Design review of a minibinder against a cytosolic protein from Peribacillus

Target sequence: MGFFSSFLKRFDSQVETGDHNPDDRLKTRYYKADLRKVLHEIESVLKKKGAVIGNVSAEHGELSATIKTPVNAFVVASIVTVRPFETALDFTVSTEMKRITGNYNVLADLIHSLYLEIDGKVPVIK

Starting binder sequence: MEIEELYSLQEQMYSVAKRIAEMEEEIEELEKKGKKKRYRHRKIILRRLRKRYKLIMKAYMAKLKEMLA

Backbone model:
Amino acid sequence: MGFFSSFLKRFDSQVETGDHNPDDRLKTRYYKADLRKVLHEIESVLKKKGAVIGNVSAEHGELSATIKTPVNAFVVASIVTVRPFETALDFTVSTEMKRITGNYNVLADLIHSLYLEIDGKVPVIK
Amino acid sequence: MEIEELYSLQEQMYSVAKRIAEMEEEIEELEKKGKKKRYRHRKIILRRLRKRYKLIMKAYMAKLKEMLA
């Protein structure tokens, strides 16, 4: 049961982060900053990568964007203030491009690159 | 102080729940209109919103447990 579910995830066109994700690239990151600072930096990083920003809402802690590289993907960022100056950042990225293999790692690497860019601009707690 | 943090988390949960309800209505309308790309994008956003709600609730419960200990 679990093996087939795990095996099928390699063909998934959608990758997301979470606190308990076994892939270290995809663990939720927490920043020592307010929500607006984190949101601003995510928007900046995505624009630098050539993304077209869709929805941006500090009220809902939400940003969506479409990016063309490394694949055509829809990116959704979720930002949560869990404590004063402790802001959680999560991503879900999705592509319509079907591939026999490689989508998972391409999308996971995309998320990881976004986190690494933001880490250079905003203090990381964990 | 401590209670203010708890109320802030409650306000966030209420806000996200309202956003989820709005998104569910938008998704239903997009499905009726056959707008496949927008429908798909909205479903991804909805999934992220539900996960956001769970994360806020986890923080709320953790804070509540801390205050009651």

All structures here were modeled, and the effects on binding are computed estimates that have not been tested by experiment.

1. Changing the binder's R to A at position 48 left predicted affinity about level. Alanine still lay against target V76 but gave up the packing on S78 and the hydrogen bond to T92. Binder I44, K51 and R52 picked up contacts with target Q14, T17 and S78, respectively, which may have compensated. The starting design remained the parent, the best design so far and the basis for the next candidate.

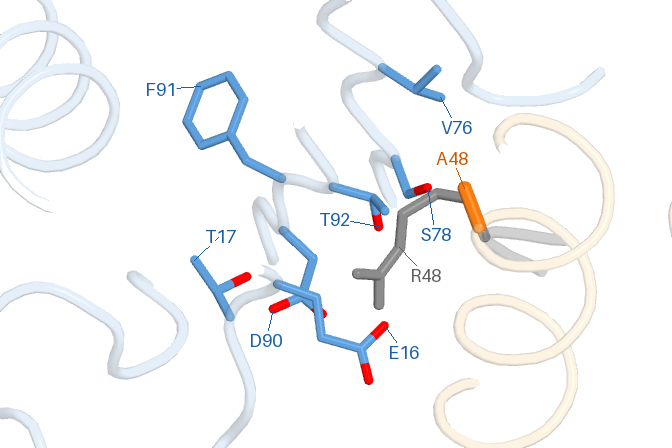
R to A at position 48, with the old side chain in gray, the new one in orange and target residues, including V76, S78 and T92, in blue. These views use one predicted model apiece and draw its polar contacts as dashes; the text counts only contacts that most of the models share.

2. With I to F at position 45, predicted affinity fell. The ring kept isoleucine's contacts with target F74 and V76 and extended to N55, E62 and S64. Pressing a nonpolar ring against those polar side chains may have cost more than the added packing returned. The change was dropped.

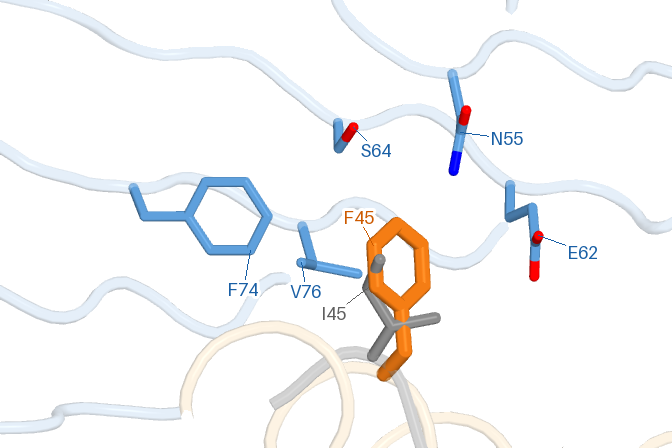
I to F at position 45, with target N55, E62, S64, F74 and V76.

3. This candidate combined E to M at position 5 with I to F at position 44, and predicted affinity fell sharply. In the parent, E5 on the first helix rested on target P84, while I44 on the second sat against target F74, T92 and S94. The candidate could not be placed reliably and was set aside. Crowding at position 44 was plausible, but neither change was tried alone.

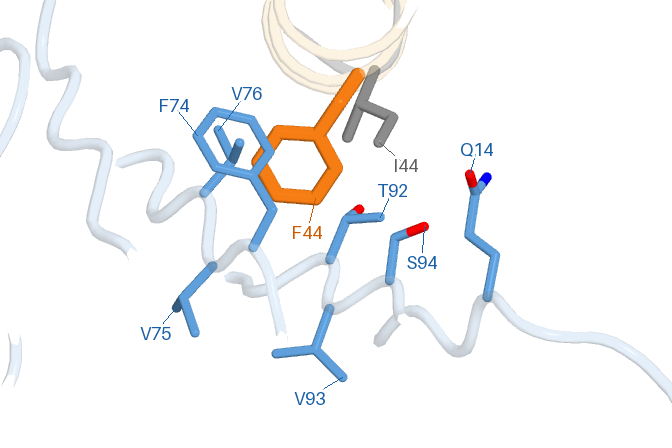
I to F at position 44, overlaid on the parent's pose near target F74, V76, T92 and S94.

4. After R to N at position 48, predicted affinity fell steeply. Asparagine preserved the contact with target V76 and a hydrogen bond to T92 but no longer reached S78. Binder K51 traded its packing against target E16 for hydrogen bonds to T17, F91 and T92. Because alanine had been tolerated, losing arginine was an unlikely cause; a short polar amide may have been costly to bury here. The parent was kept.

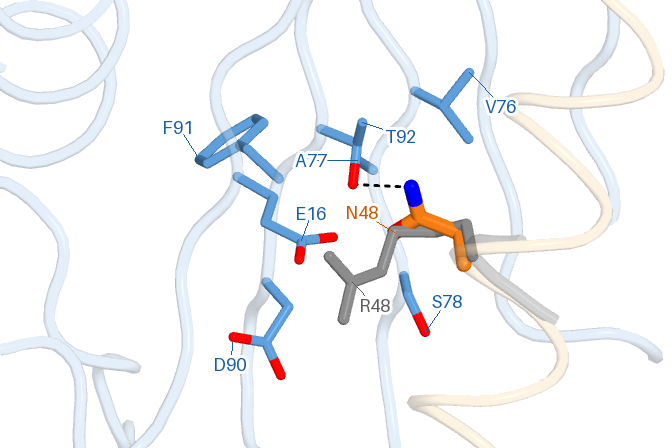
R to N at position 48, with target E16, V76, S78 and T92.

5. Pairing R to K at position 48 with E to Y at position 66 brought a large fall in predicted affinity. The parent's R48 had engaged target V76, S78 and T92, whereas its E66 only grazed target R83. No dependable binding arrangement emerged, so the contacts could not show which change was responsible. Neither was retained.

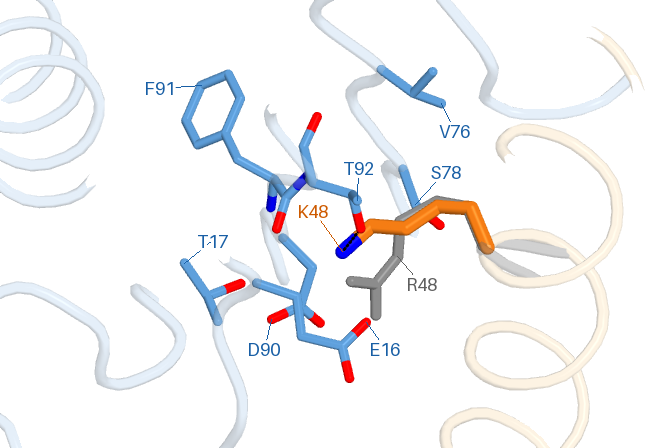
R to K at position 48, with target V76, S78, D90 and T92.

6. The change from S to L at position 15 left predicted affinity essentially unchanged. Both side chains merely brushed target E59 and H60, so the larger, nonpolar leucine apparently found little to bury itself against. The parent kept serine.

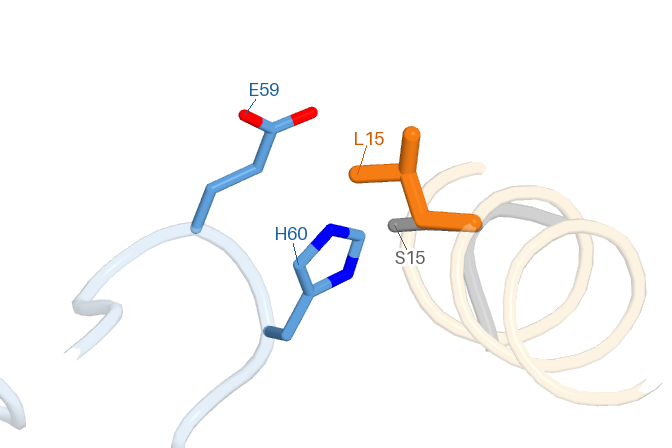
S to L at position 15, beside target E59 and H60.

7. With R to H at position 19 and E to R at position 66, predicted affinity held steady. Histidine stayed against target H60 and replaced the salt bridge to E62 with a hydrogen bond. Binder R66 placed a positive charge near target R83. Both shifts looked electrostatically unfavorable, and the contacts did not explain the lack of a penalty. Neither change was carried forward.

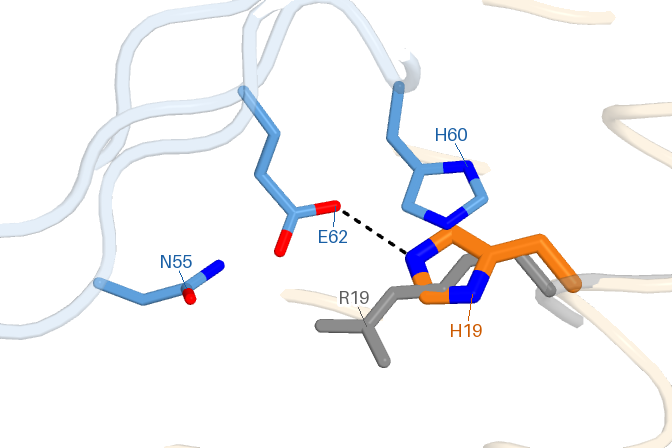
R to H at position 19, with target N55, H60 and E62.

8. When E to K at position 5 accompanied R to L at position 40, predicted affinity fell. Binder K5 still touched target P84, but L40 made no lasting contact, forfeiting arginine's hydrogen bond to target S94 and salt bridge to E96. Binder Q12 also lost its bond to the backbone of target T81. These polar losses probably mattered, although the two changes were not separated. The parent stood.

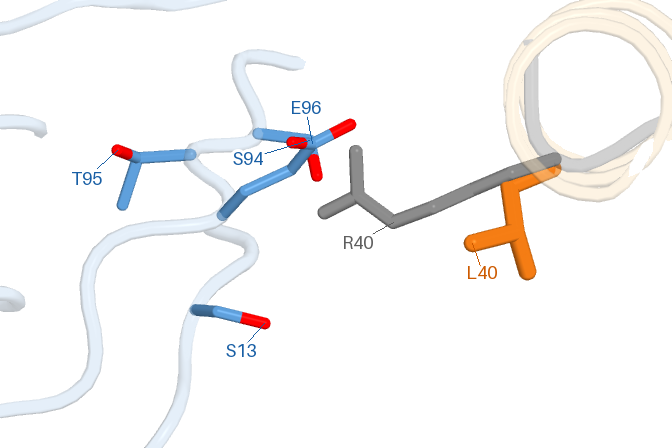
R to L at position 40, with target S94, T95 and E96.

9. With R to K at position 52, predicted affinity rose. Lysine kept the hydrogen bonds to the backbone of target H60 and I79 and the packing against V80. It also bonded to the backbone of target G61, where arginine had only rested. Its compact charged tip may have suited this cluster of carbonyl oxygens better than arginine's broad, flat group. This candidate became the parent.

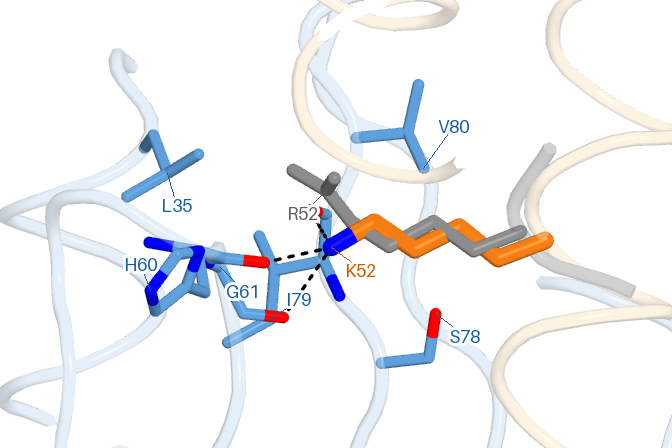
R to K at position 52, with target H60, G61, I79 and V80.

10. Adding K to D at position 35 and A to L at position 59 produced a rise in predicted affinity. Position 35, in a binder loop, had no persistent target contact before or after. L59 lightly touched target V80 as well as V82, and binder K52 gained packing against target S78. Meanwhile, binder E5 and L55 lost their packing on target P84 and A88, and binder E66 lost a salt bridge to target R83. Better nonpolar coverage or altered loop charge could have helped, but the contacts gave no clear explanation. Both changes joined K52 in the new parent.

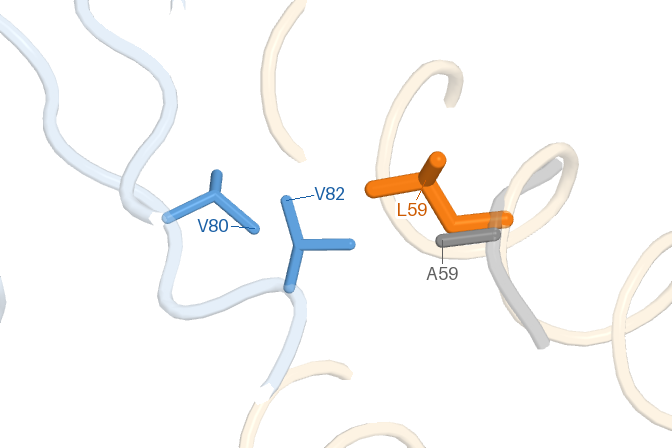
A to L at position 59, beside target V80 and V82.

11. Changing R to Q at position 19 made little difference to predicted affinity. Glutamine gave up the salt bridge to target E62 but stayed against H60 and hydrogen-bonded to it. Binder S15 also bonded to that histidine, and binder K52 paired with target E62, perhaps making up the loss. The parent retained arginine.

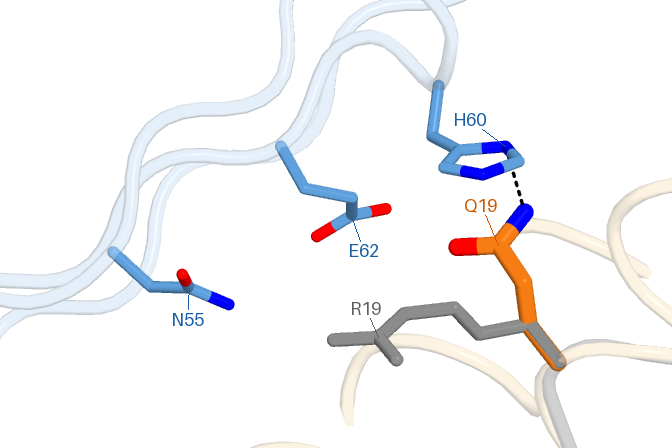
R to Q at position 19, with target N55, H60 and E62.

12. The candidate carrying S to L at position 15 and H to Q at position 41 roughly matched the parent in predicted affinity. Leucine again only skimmed target E59 and H60, and glutamine took histidine's place against F74, suggesting that a ring was unnecessary there. Binder R40 lost its bond to target S94, and binder K52 its packing on target S78, with no evident net cost. The pair was not adopted.

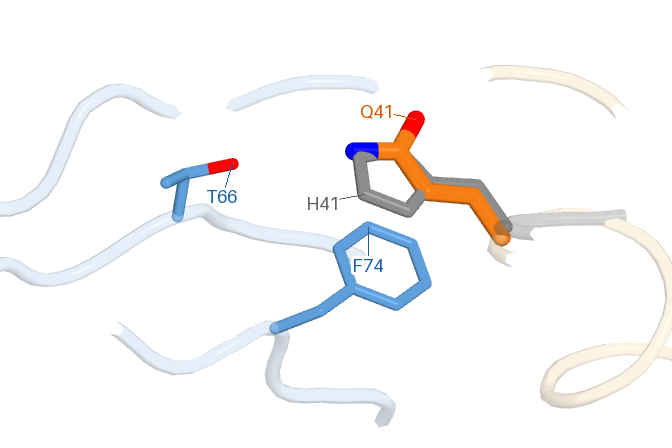
H to Q at position 41, beside target T66 and F74.

13. With L to Y at position 9 and R to H at position 47, predicted affinity fell. Leucine had scarcely reached target T81 and V82, whereas tyrosine lay against V82 and bonded to its backbone. Histidine exchanged the salt bridge to target E16 for a hydrogen bond and packing, and binder E5 stopped packing against target R83. This candidate alone could not distinguish the two changes, and it was discarded.

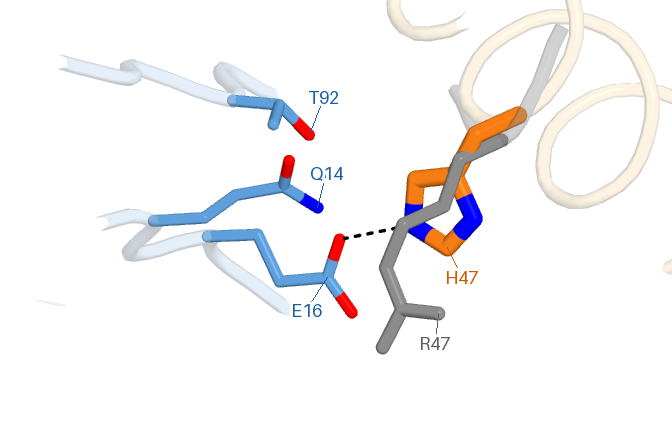
R to H at position 47 in the paired candidate, with target Q14, E16 and T92.

14. On its own, R to H at position 47 left predicted affinity about the same. Histidine again packed against target E16 and hydrogen-bonded to it, apparently an adequate substitute for the salt bridge. This implicated binder Y9, alone or in combination, in the preceding fall, despite the contacts it had added. The parent was unchanged.

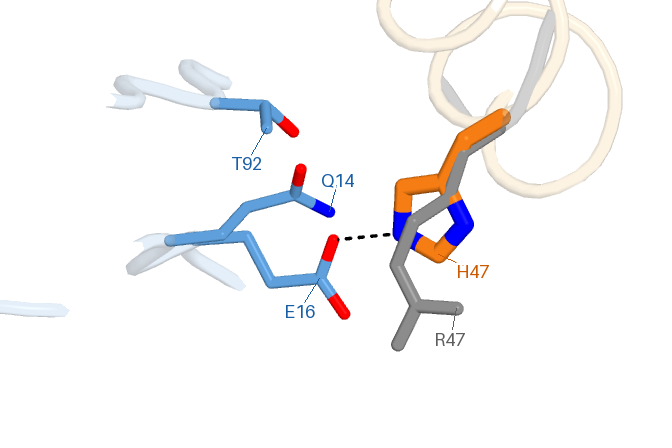
R to H at position 47 alone, with target Q14, E16 and T92.

15. After E to S at position 5 and I to V at position 44, predicted affinity stayed level. Serine touched target R83 without glutamate's salt bridge, and valine preserved the packing on target F74 and S94. Binder R48 gained packing against target T92, while binder R40 lost its bond to target S94. A smaller branched side chain seemed sufficient at position 44, but neither change was kept.

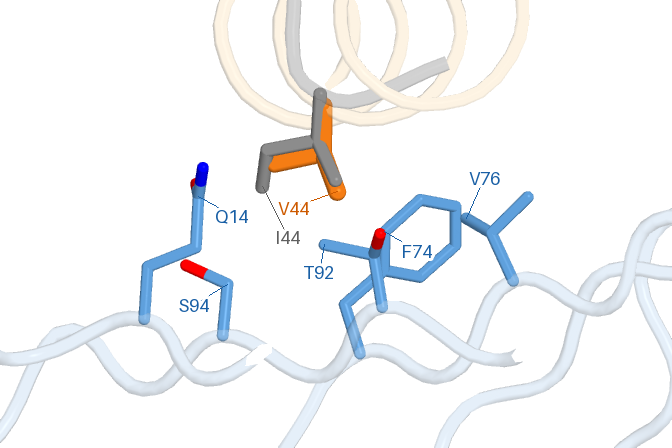
I to V at position 44, with target F74, V76, T92 and S94.

16. Changing Q to N at position 12 caused predicted affinity to fall. Glutamine had lain against target T81 and hydrogen-bonded to its backbone; asparagine made only glancing contact with V80. Being one methylene shorter probably put the amide out of reach. Binder E5 also lost its packing on target R83, and binder R40 its bond to target S94. The parent kept glutamine.

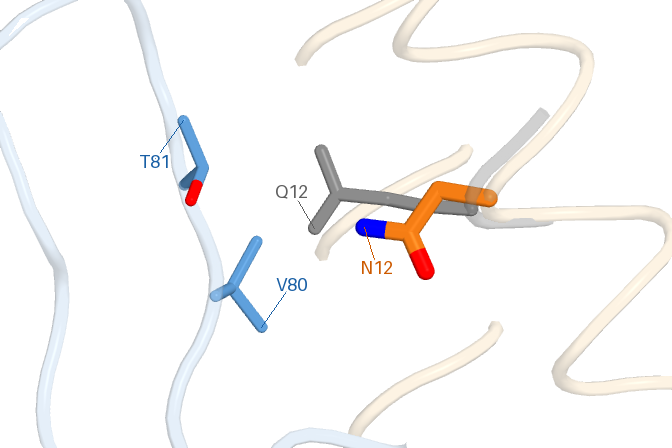
Q to N at position 12, beside target V80 and T81.

17. With I to W at position 44 and L to V at position 55, predicted affinity fell far below the parent's. Binder I44 had sat against target F74 and S94, and binder L55 against target V80. The candidate's position on the target was too uncertain to assign new contacts, and it was dropped. Tryptophan may have crowded the target's strands, or valine may have fallen short of its partner; the two effects were not separated.

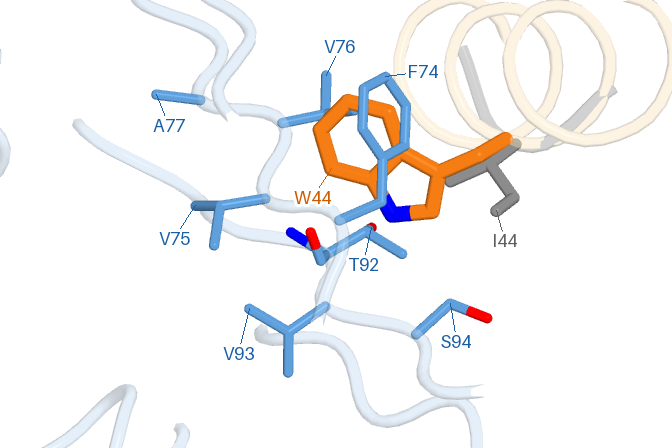
I to W at position 44, overlaid on the parent's pose near target F74, V76, T92 and S94.

Candidate 10 was the best overall, with a confidently modeled interface and predicted affinity far above that of the starting design. It carried K to D at position 35, R to K at position 52 and A to L at position 59.

Final binder sequence: MEIEELYSLQEQMYSVAKRIAEMEEEIEELEKKGDKKRYRHRKIILRRLRKKYKLIMKLYMAKLKEMLA

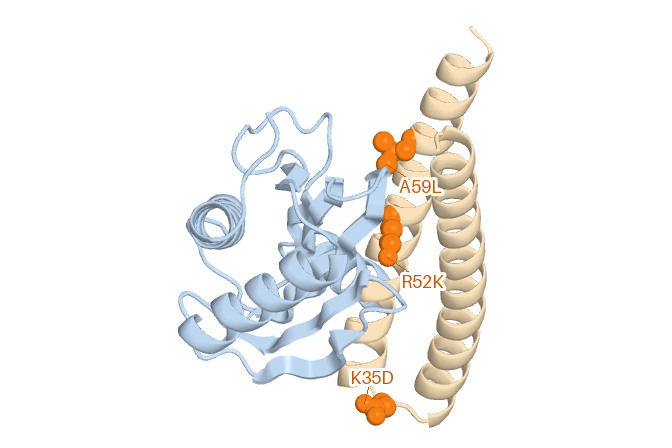
The final complex, with the target in pale blue, the binder in pale orange and the changed side chains D35, K52 and L59 as orange spheres.

The predictions favored a binder whose second helix laid medium-sized aliphatic side chains across the target's strands: I44 and I45 around target F74 and V76, and L55 and I56 on target V80. The clearest preference was lysine at binder position 52, bonding to the backbone of target H60, G61 and I79. Binder D35 and L59 were favored as a pair, with their separate contributions unknown.

Around that core, the models favored polar side chains with enough reach, notably binder Q12 for the backbone of target T81 and, less certainly, binder R40 for target E96. Salt bridges from binder positions 19 and 47 could give way to hydrogen bonds, and positions 15 and 41 tolerated the replacements tried. The predictions argued against phenylalanine at 45 and asparagine at 12 or 48. Aromatic residues at 9 or 44 and lysine at 48 were also suspect, though seen only in paired changes. Added contacts alone were a poor guide to predicted affinity; side-chain length and shape appeared to matter more.